Nanobody mutations against a Micromonospora zinc ribbon domain-containing protein

The target is a zinc ribbon domain-containing protein from Micromonospora, possibly a single domain of it: MLRTLLWCGPCDLPMHPNPSRGQRTYKCGQGCRRGALPAEAVEAVTWTAAERRATLAAIRPPYRKSVLEQLLARVVVNSEAPDDLRFIWRT

The starting binder is a nanobody, numbered sequentially along its chain: QVQLVESGGGLVQPGGRLRLSCAASGFTDDIFVRQWYRQSPGTERELVAAIGNLDGKTDYGDSVKGRFTISRDNAKTTVYLEMNSLKPEDTATYYCSAIAILGEYWGRGTQVTVSS

Modelled complex:
Amino acid sequence: MLRTLLWCGPCDLPMHPNPSRGQRTYKCGQGCRRGALPAEAVEAVTWTAAERRATLAAIRPPYRKSVLEQLLARVVVNSEAPDDLRFIWRT
Amino acid sequence: QVQLVESGGGLVQPGGRLRLSCAASGFTDDIFVRQWYRQSPGTERELVAAIGNLDGKTDYGDSVKGRFTISRDNAKTTVYLEMNSLKPEDTATYYCSAIAILGEYWGRGTQVTVSS
Repeated sequence: MLRTLLWCGPCDLPMHPNPSRGQRTYKCGQGCRRGALPAEAVEAVTWTAAERRATLAAIRPPYRKSVLEQLLARVVVNSEAPDDLRFIWRT
Repeated sequence: QVQLVESGGGLVQPGGRLRLSCAASGFTDDIFVRQWYRQSPGTERELVAAIGNLDGKTDYGDSVKGRFTISRDNAKTTVYLEMNSLKPEDTATYYCSAIAILGEYWGRGTQVTVSS
């Protein structure tokens, strides 16, 4: 869901999907300690933040990625905590 | 004023075809999704088709897959519902819908009746 949006704040680099042992994660391109974030947790926090900016209750799951890409320029990871995020909104 | 206006409904025999149109005007914000819903008396509204406004990704209700096609014009102001192999069960009021940053919008509906 966040493939094009998630950014490692300290390293100033994109984060990438990284499946590991049946768990979806996001990992920093430099392999820093923030590179193994649980994808579902980060995605849930991001969606909740988006719901505070737009009326999204009627958005069905297949369209969630496109909605986030229209609302957000970046999601910046500040730490290893999946809720320690900074959102850079396009509007 | 934001408006969604449906057209193209009518009476058609089983096995027939219709094309519905939904013209959008007055939007000042980005549209996320354009949709067709339908409702028969005594039933809940059900999703017929959806199209992502930017990515063009389509989705269909199970009862219409393979028979109905959602599309849009190049300007993305009008969406269409091509309905083929129509059945009496497709008789309903068809509503177009748009979900945008500021909210969800609905047209007034157009009647489709499939009867012999």

All structures and binding outcomes here are computed predictions, and none comes from an assay.

1. The first mutant combines D30I, K57P and L102T, and its predicted binding surpasses that of the starting design. In CDR1, I30 rests against target Q70, which the aspartate only grazed. In CDR2, P57 keeps the lysine's backbone hydrogen bond to target Y63 and adds packing on target P62 and Y63, a surface that plausibly suits a nonpolar ring. Position 102 in CDR3 stays peripheral. Binder N53 also gains a hydrogen bond to target Q70, and binder I101 a contact with target A54. No single mutation can be credited, and all three are carried forward.

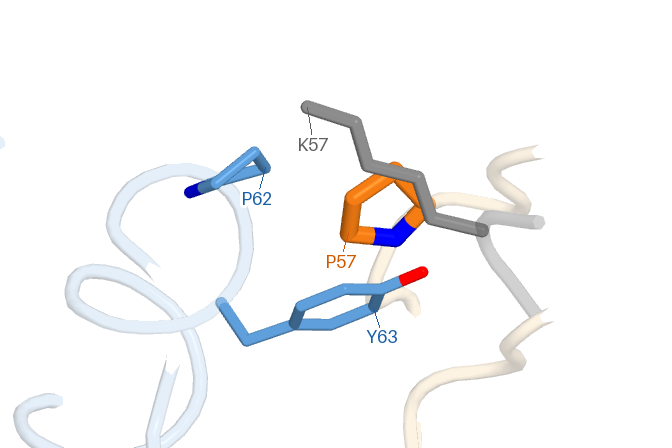
K57P beside target P62 and Y63, with the old side chain gray, the new one orange and target residues blue. These views use one predicted model apiece and draw its polar contacts as dashes; the discussion ignores those that don't recur across predictions.

2. In the F32Y, G52R mutant, predicted recognition of the target is far poorer, and no reliable bound structure emerges. Binder F32 normally lies against target L56, I59, V67, Q70 and L71, a largely hydrophobic patch, while binder G52 sits just beside target Y63. An added hydroxyl may be costly at the first site, and arginine may not fit at the second. We cannot separate these effects.

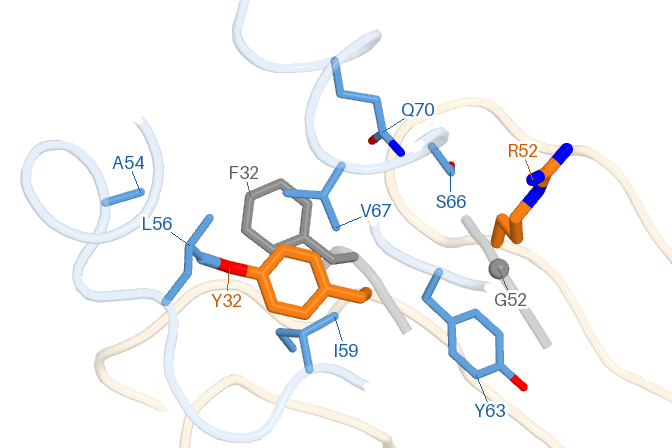
F32Y and G52R with target A54, L56, I59, Y63, S66, V67 and Q70.

3. The model says L54P with D59G weakens the interface. Both mutations lie in CDR2. Proline largely gives up the leucine's packing on target Q70, and glycine cannot make the aspartate's salt bridge to target R60. Binder Y37 picks up a hydrogen bond to that arginine, and binder N53 rearranges its hydrogen bonds, but these apparently fail to compensate. Mutant 1 remains the best design so far.

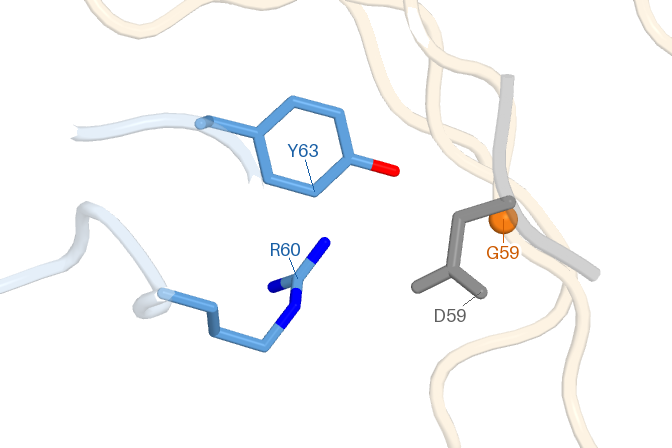
D59G with target R60 and Y63.

4. Predicted binding by the G52A, I101F mutant exceeds that of the best design so far. The new methyl group at binder position 52 meets target Y63, which glycine hardly reached. In CDR3, F101 retains the contacts with target A54 and L71 and the backbone-to-backbone hydrogen bond with target T55, and its larger ring extends to target R53. Binder D59 gains a hydrogen bond to target Y63, although binder N53 and P57 lose hydrogen bonds. Fuller packing is a reasonable explanation, and both mutations are kept.

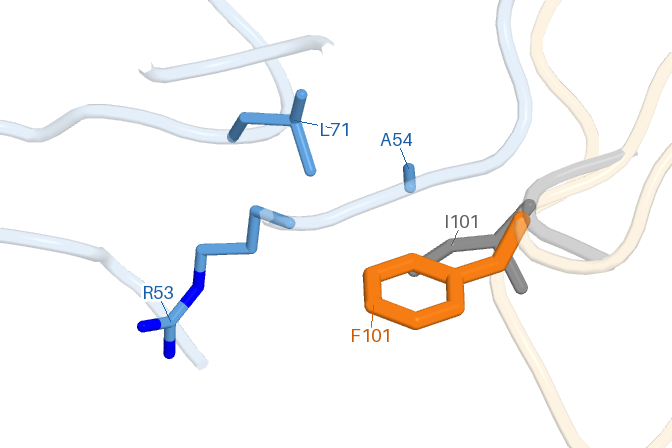
I101F with target R53, A54 and L71.

5. In the A50Q, D59F mutant, computed recognition is much poorer. Q50, in CDR2, makes the same kinds of contact with target Y63 as alanine did. F59 merely leans on target R60, whereas the aspartate paired with its charge and both packed on and hydrogen bonded to target Y63. Losing this polar network is the likelier cause, though glutamine may contribute.

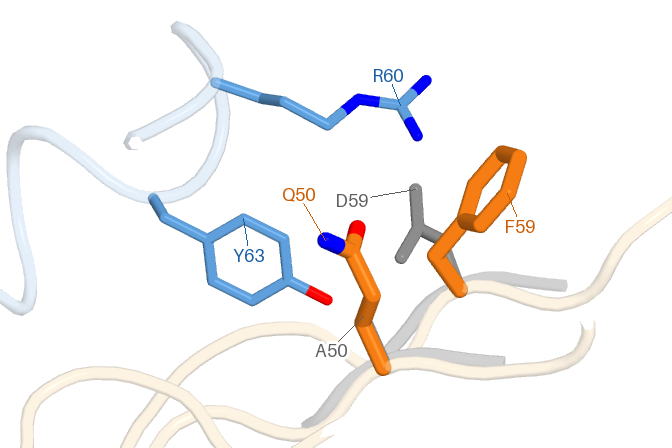
D59F and A50Q with target R60 and Y63.

6. According to the model, V33L with L54E weakens the interface. L33, in CDR1, reaches target I59 as well as Y63, and E54 still lies against target Q70. Elsewhere, binder D59 loses a hydrogen bond to target Y63, and binder E104 leaves target A58. The longer leucine may disturb the fit, so an extra contact need not be a gain.

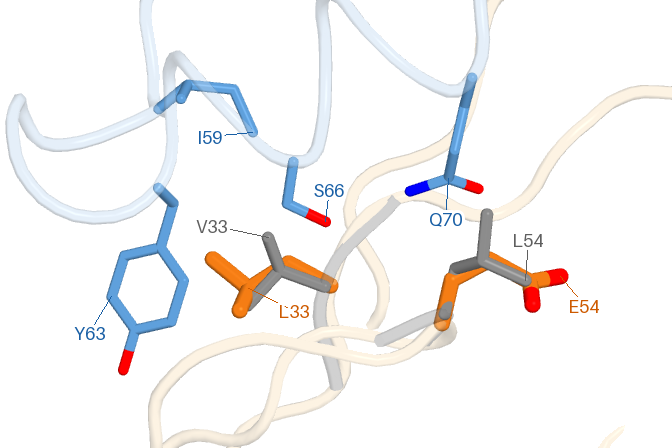
V33L and L54E with target I59, Y63, S66 and Q70.

7. Predicted binding by the I30L, D59S, T102S mutant trails far behind that of the best design so far. S59 still hydrogen bonds to target Y63, but it is short and neutral, and loses both the packing on that ring and the salt bridge to target R60. L30 loosens its contact with target Q70, and position 102 remains marginal. Read alongside mutants 3 and 5, this suggests that the carboxylate at binder position 59 matters.

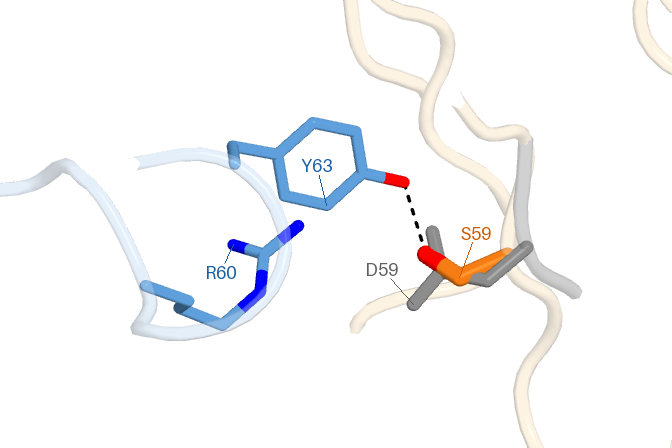
D59S with target R60 and Y63.

8. In the L54H, D55E mutant, predicted recognition of the target is better. H54 preserves the leucine's packing on target Q70 and adds a hydrogen bond, as an imidazole beside an amide can. Its CDR2 neighbor E55 makes a backbone hydrogen bond to target S66, which the aspartate scarcely approached. Binder F32 loses a contact with target A54. The polar face of this target helix seems to reward hydrogen bonding, and the pair joins the best design so far.

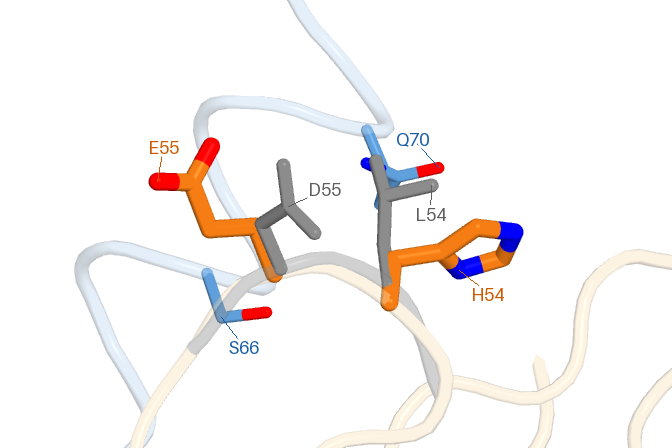
L54H and D55E with target S66 and Q70.

9. The model says A52V, F101L and T102Q together greatly weaken the interface. L101 keeps target A54 and the backbone bond to target T55, but no longer reaches target R53 or L71. V52 adds a contact with target S66, yet binder A50 and E55 lose their backbone hydrogen bonds and binder P57 comes off target Y63. We can infer that valine crowds CDR2. Q102 remains at the fringe.

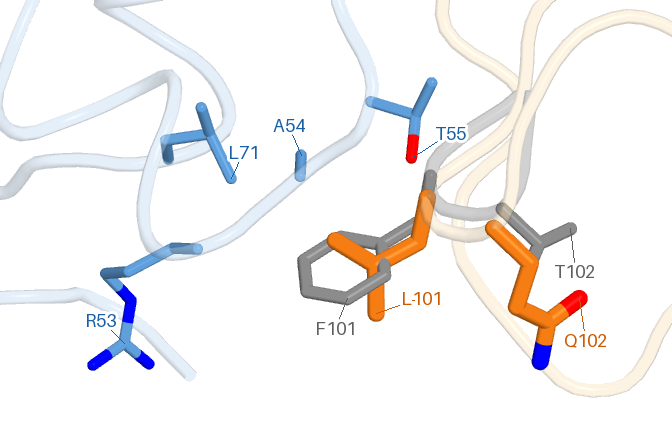
F101L and T102Q with target R53, A54, T55 and L71.

10. Computed binding by the F32I, F101S, E104W mutant falls far short of that of the best design so far, with no dependable placement on the target. Both phenylalanines that contact target L71 are replaced by smaller residues, and a bulky tryptophan replaces the CDR3 glutamate beside target A58. Lost aromatic packing is a plausible cause, but the new contacts cannot be assessed.

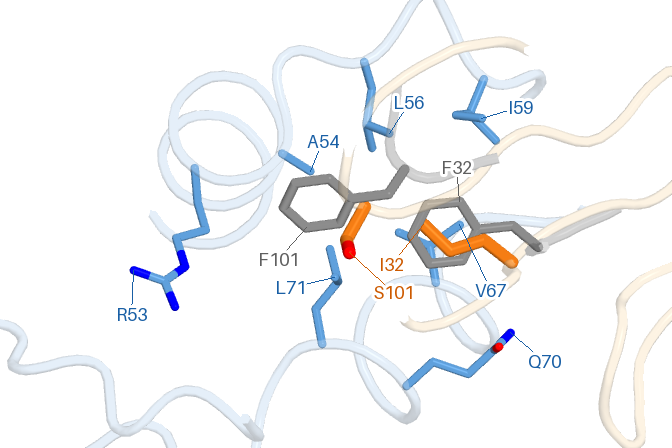
F32I and F101S with target R53, A54, L56, I59, V67, Q70 and L71.

11. In the I30T, F101L mutant, predicted recognition is poorer. T30 settles against target Q70, which the isoleucine only brushes in the best design so far. L101 again loses target R53 and L71, suggesting that leucine cannot cover the surface that the ring does. The milder loss than in mutant 9 hints that A52V or T102Q carried an additional cost there.

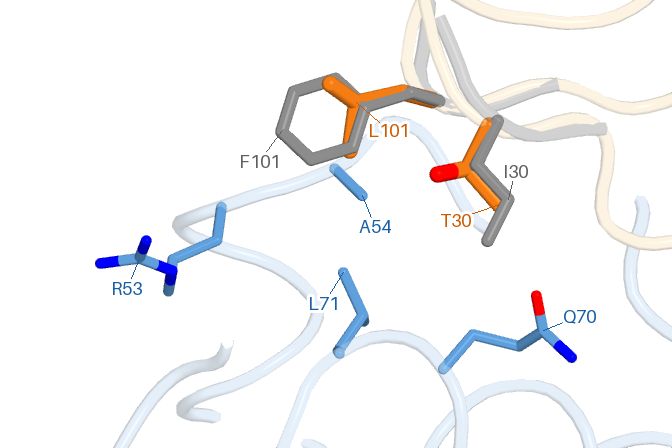
F101L and I30T with target R53, A54, Q70 and L71.

12. The model has A50V with I99V weakening the interface. V99, in CDR3, still contacts target A58 and I59. V50 stays on target Y63 but loses its backbone hydrogen bond, while binder D59 loses its salt bridge to target R60 and its side-chain hold on target Y63. A branched residue at position 50 may displace this network, at a cost that added CDR1 packing does not repay.

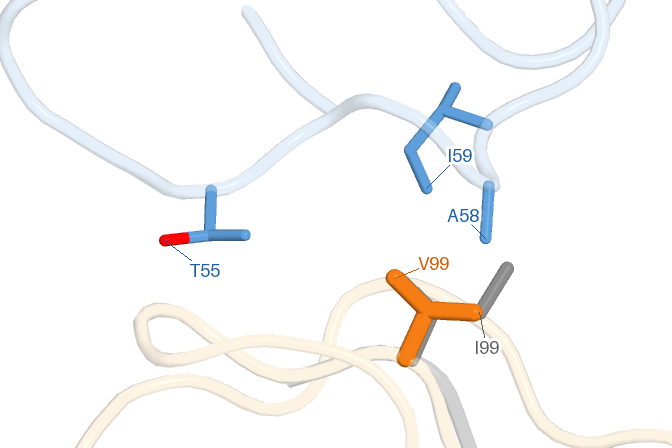
I99V with target T55, A58 and I59.

13. Predicted binding by the A52L, P57I, F101I mutant trails that of the best design so far. I101 gives up target R53 and L71, and I57 makes no lasting contact where proline lay on target Y63. L52 reaches target S66, but, as with valine there, binder A50 and E55 lose their backbone hydrogen bonds. The salt bridge from binder D59 also goes. Position 52 appears to have little room beyond a methyl group.

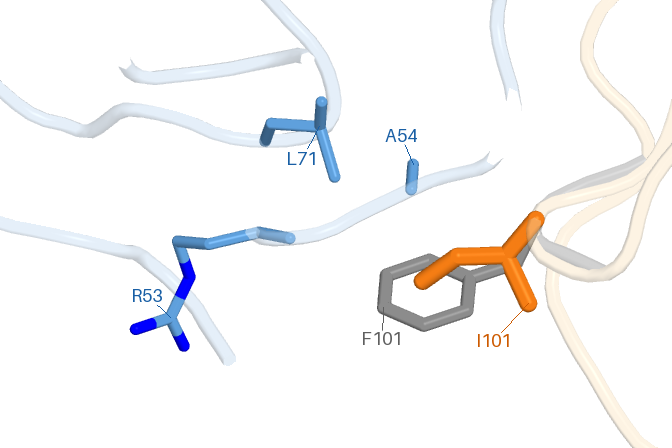
F101I with target R53, A54 and L71.

14. In the F32E, Q35L mutant, modelled recognition is far poorer, and no credible complex is found. Glutamate would bring a charge against target L56, V67 and L71, where shedding its water should be expensive. Binder Q35 had only a glancing contact with target R60, so F32E is the more obvious suspect, though it is not tested alone.

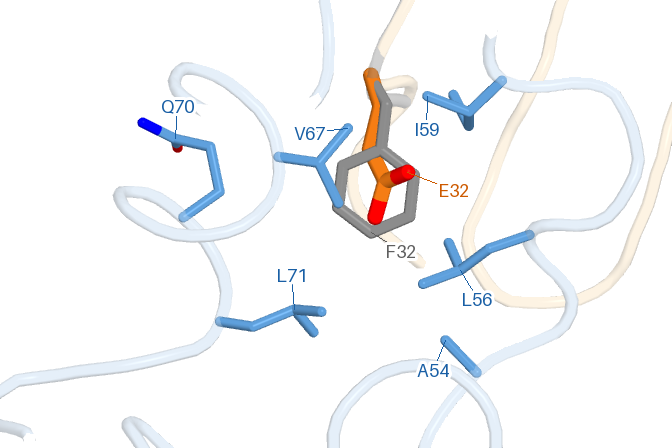
F32E, laid onto the earlier design's pose, with target A54, L56, I59, V67, Q70 and L71.

15. The model says I30N with A50Y severely weakens the interface, leaving the binding position uncertain. Binder I30 is at the edge of the site, whereas binder A50 sits directly against target Y63. A tyrosine probably cannot fit in the alanine's place, which agrees with the predicted losses of the mutants carrying glutamine or valine there.

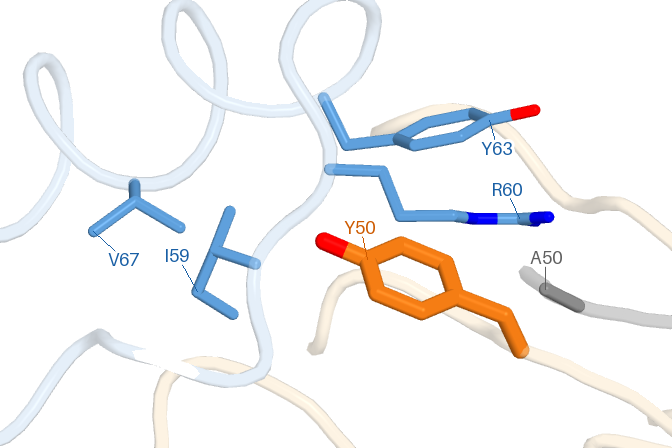
A50Y with target I59, R60, Y63 and V67.

16. Predicted binding by the F32L, F101Y mutant is far below that of the best design so far. Y101 retains the phenylalanine's contacts and adds a hydrogen bond to the backbone of target R53. L32 keeps target V67 and Q70 but loses L56 and L71. The contacts point to incomplete filling of the hydrophobic patch, although a cost from the new hydroxyl is not excluded.

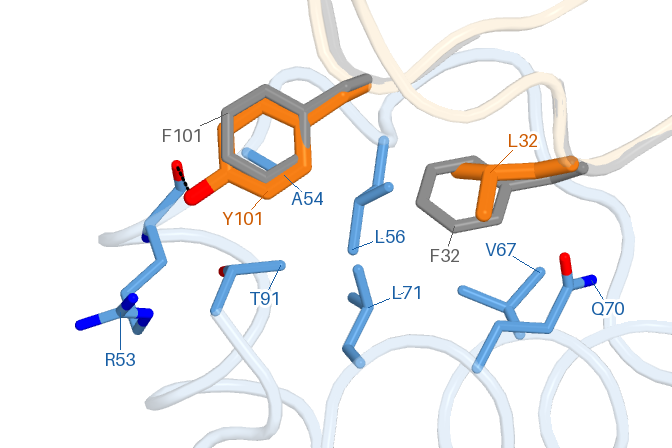
F101Y and F32L with target R53, A54, L56, V67, Q70, L71 and T91.

17. In the F32L, Q35R, I99L mutant, computed recognition is much poorer, and the model finds no convincing arrangement. Besides again removing the ring at binder position 32, these mutations put a positive charge near target R60 and reshape the side chain that meets target A58 and I59. Any of them could contribute.

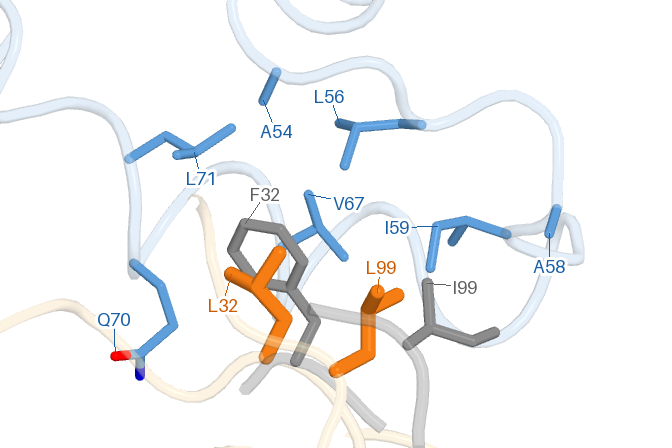
F32L and I99L with target A54, L56, A58, I59, V67, Q70 and L71.

18. By the model's account, I51P with P57H greatly weakens the interface, and no trustworthy structure results. Binder I51 hardly contacts the target, but proline removes a backbone NH and may distort the strand leading into CDR2. P57H also removes the proline that lay on target Y63. An altered loop shape is one possible explanation.

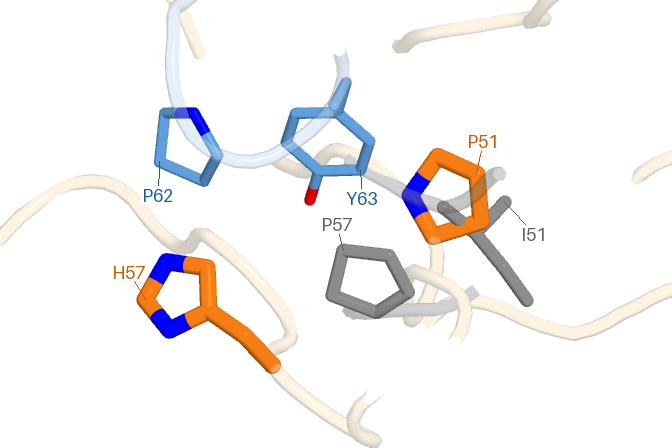
P57H and I51P with target P62 and Y63.

19. Predicted binding by the F32Y, I51L mutant lags far behind that of the best design so far. Y32 contacts the same target L56, V67, Q70 and L71 as phenylalanine, and L51, like isoleucine, only skims target Y63. The contacts do not explain the loss. Since mutant 2 also carries F32Y, a poorly accommodated hydroxyl is a reasonable guess.

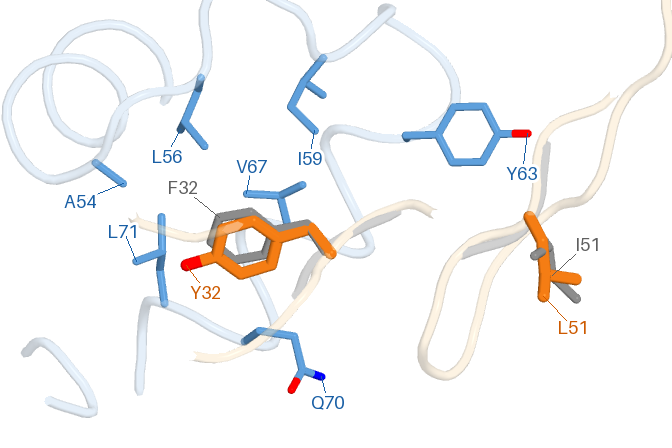
F32Y and I51L with target A54, L56, I59, Y63, V67, Q70 and L71.

The best design overall is mutant 8, which carries D30I, G52A, L54H, D55E, K57P, I101F and L102T. It has a confidently modelled interface and is predicted to bind far better than the starting design.

Its sequence is: QVQLVESGGGLVQPGGRLRLSCAASGFTDIIFVRQWYRQSPGTERELVAAIANHEGPTDYGDSVKGRFTISRDNAKTTVYLEMNSLKPEDTATYYCSAIAFTGEYWGRGTQVTVSS

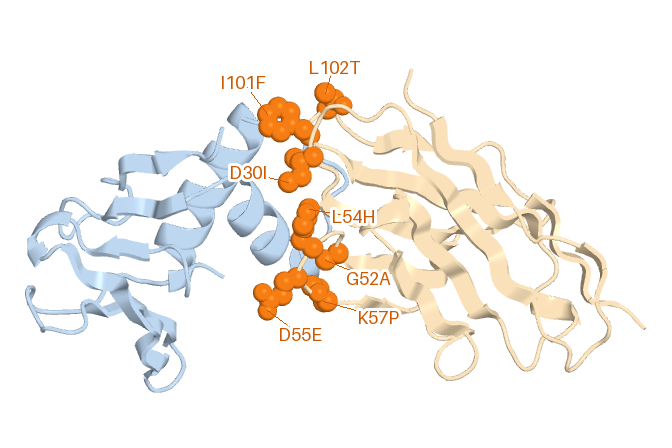
The whole final complex, with the target pale blue, the binder pale orange and side chains that differ from the start as orange spheres.

What does this target want from a binder? Mutations were always tested in groups, so preferences at single positions are inferences. The predictions favor phenylalanine at binder position 32, against target L56, V67, Q70 and L71, and another at 101, spanning target R53, A54 and L71 while its backbone pairs with target T55. Binder I99 and E104 cover target A58, with I99 also meeting target I59.

Around target Y63, the predictions favor compact side chains: binder V33, A50, A52 and P57. They also favor aspartate at binder position 59, bridging to target R60 and hydrogen bonding to target Y63. Along the polar face of the target helix, they favor binder H54 against target Q70 and binder E55, whose backbone bonds to target S66.

The changes to avoid, on these predictions, are replacing F32 even with tyrosine, shrinking F101, enlarging A50 or A52, and removing the charge of D59. Binder I51 is also best left alone, despite its slight contact with the target.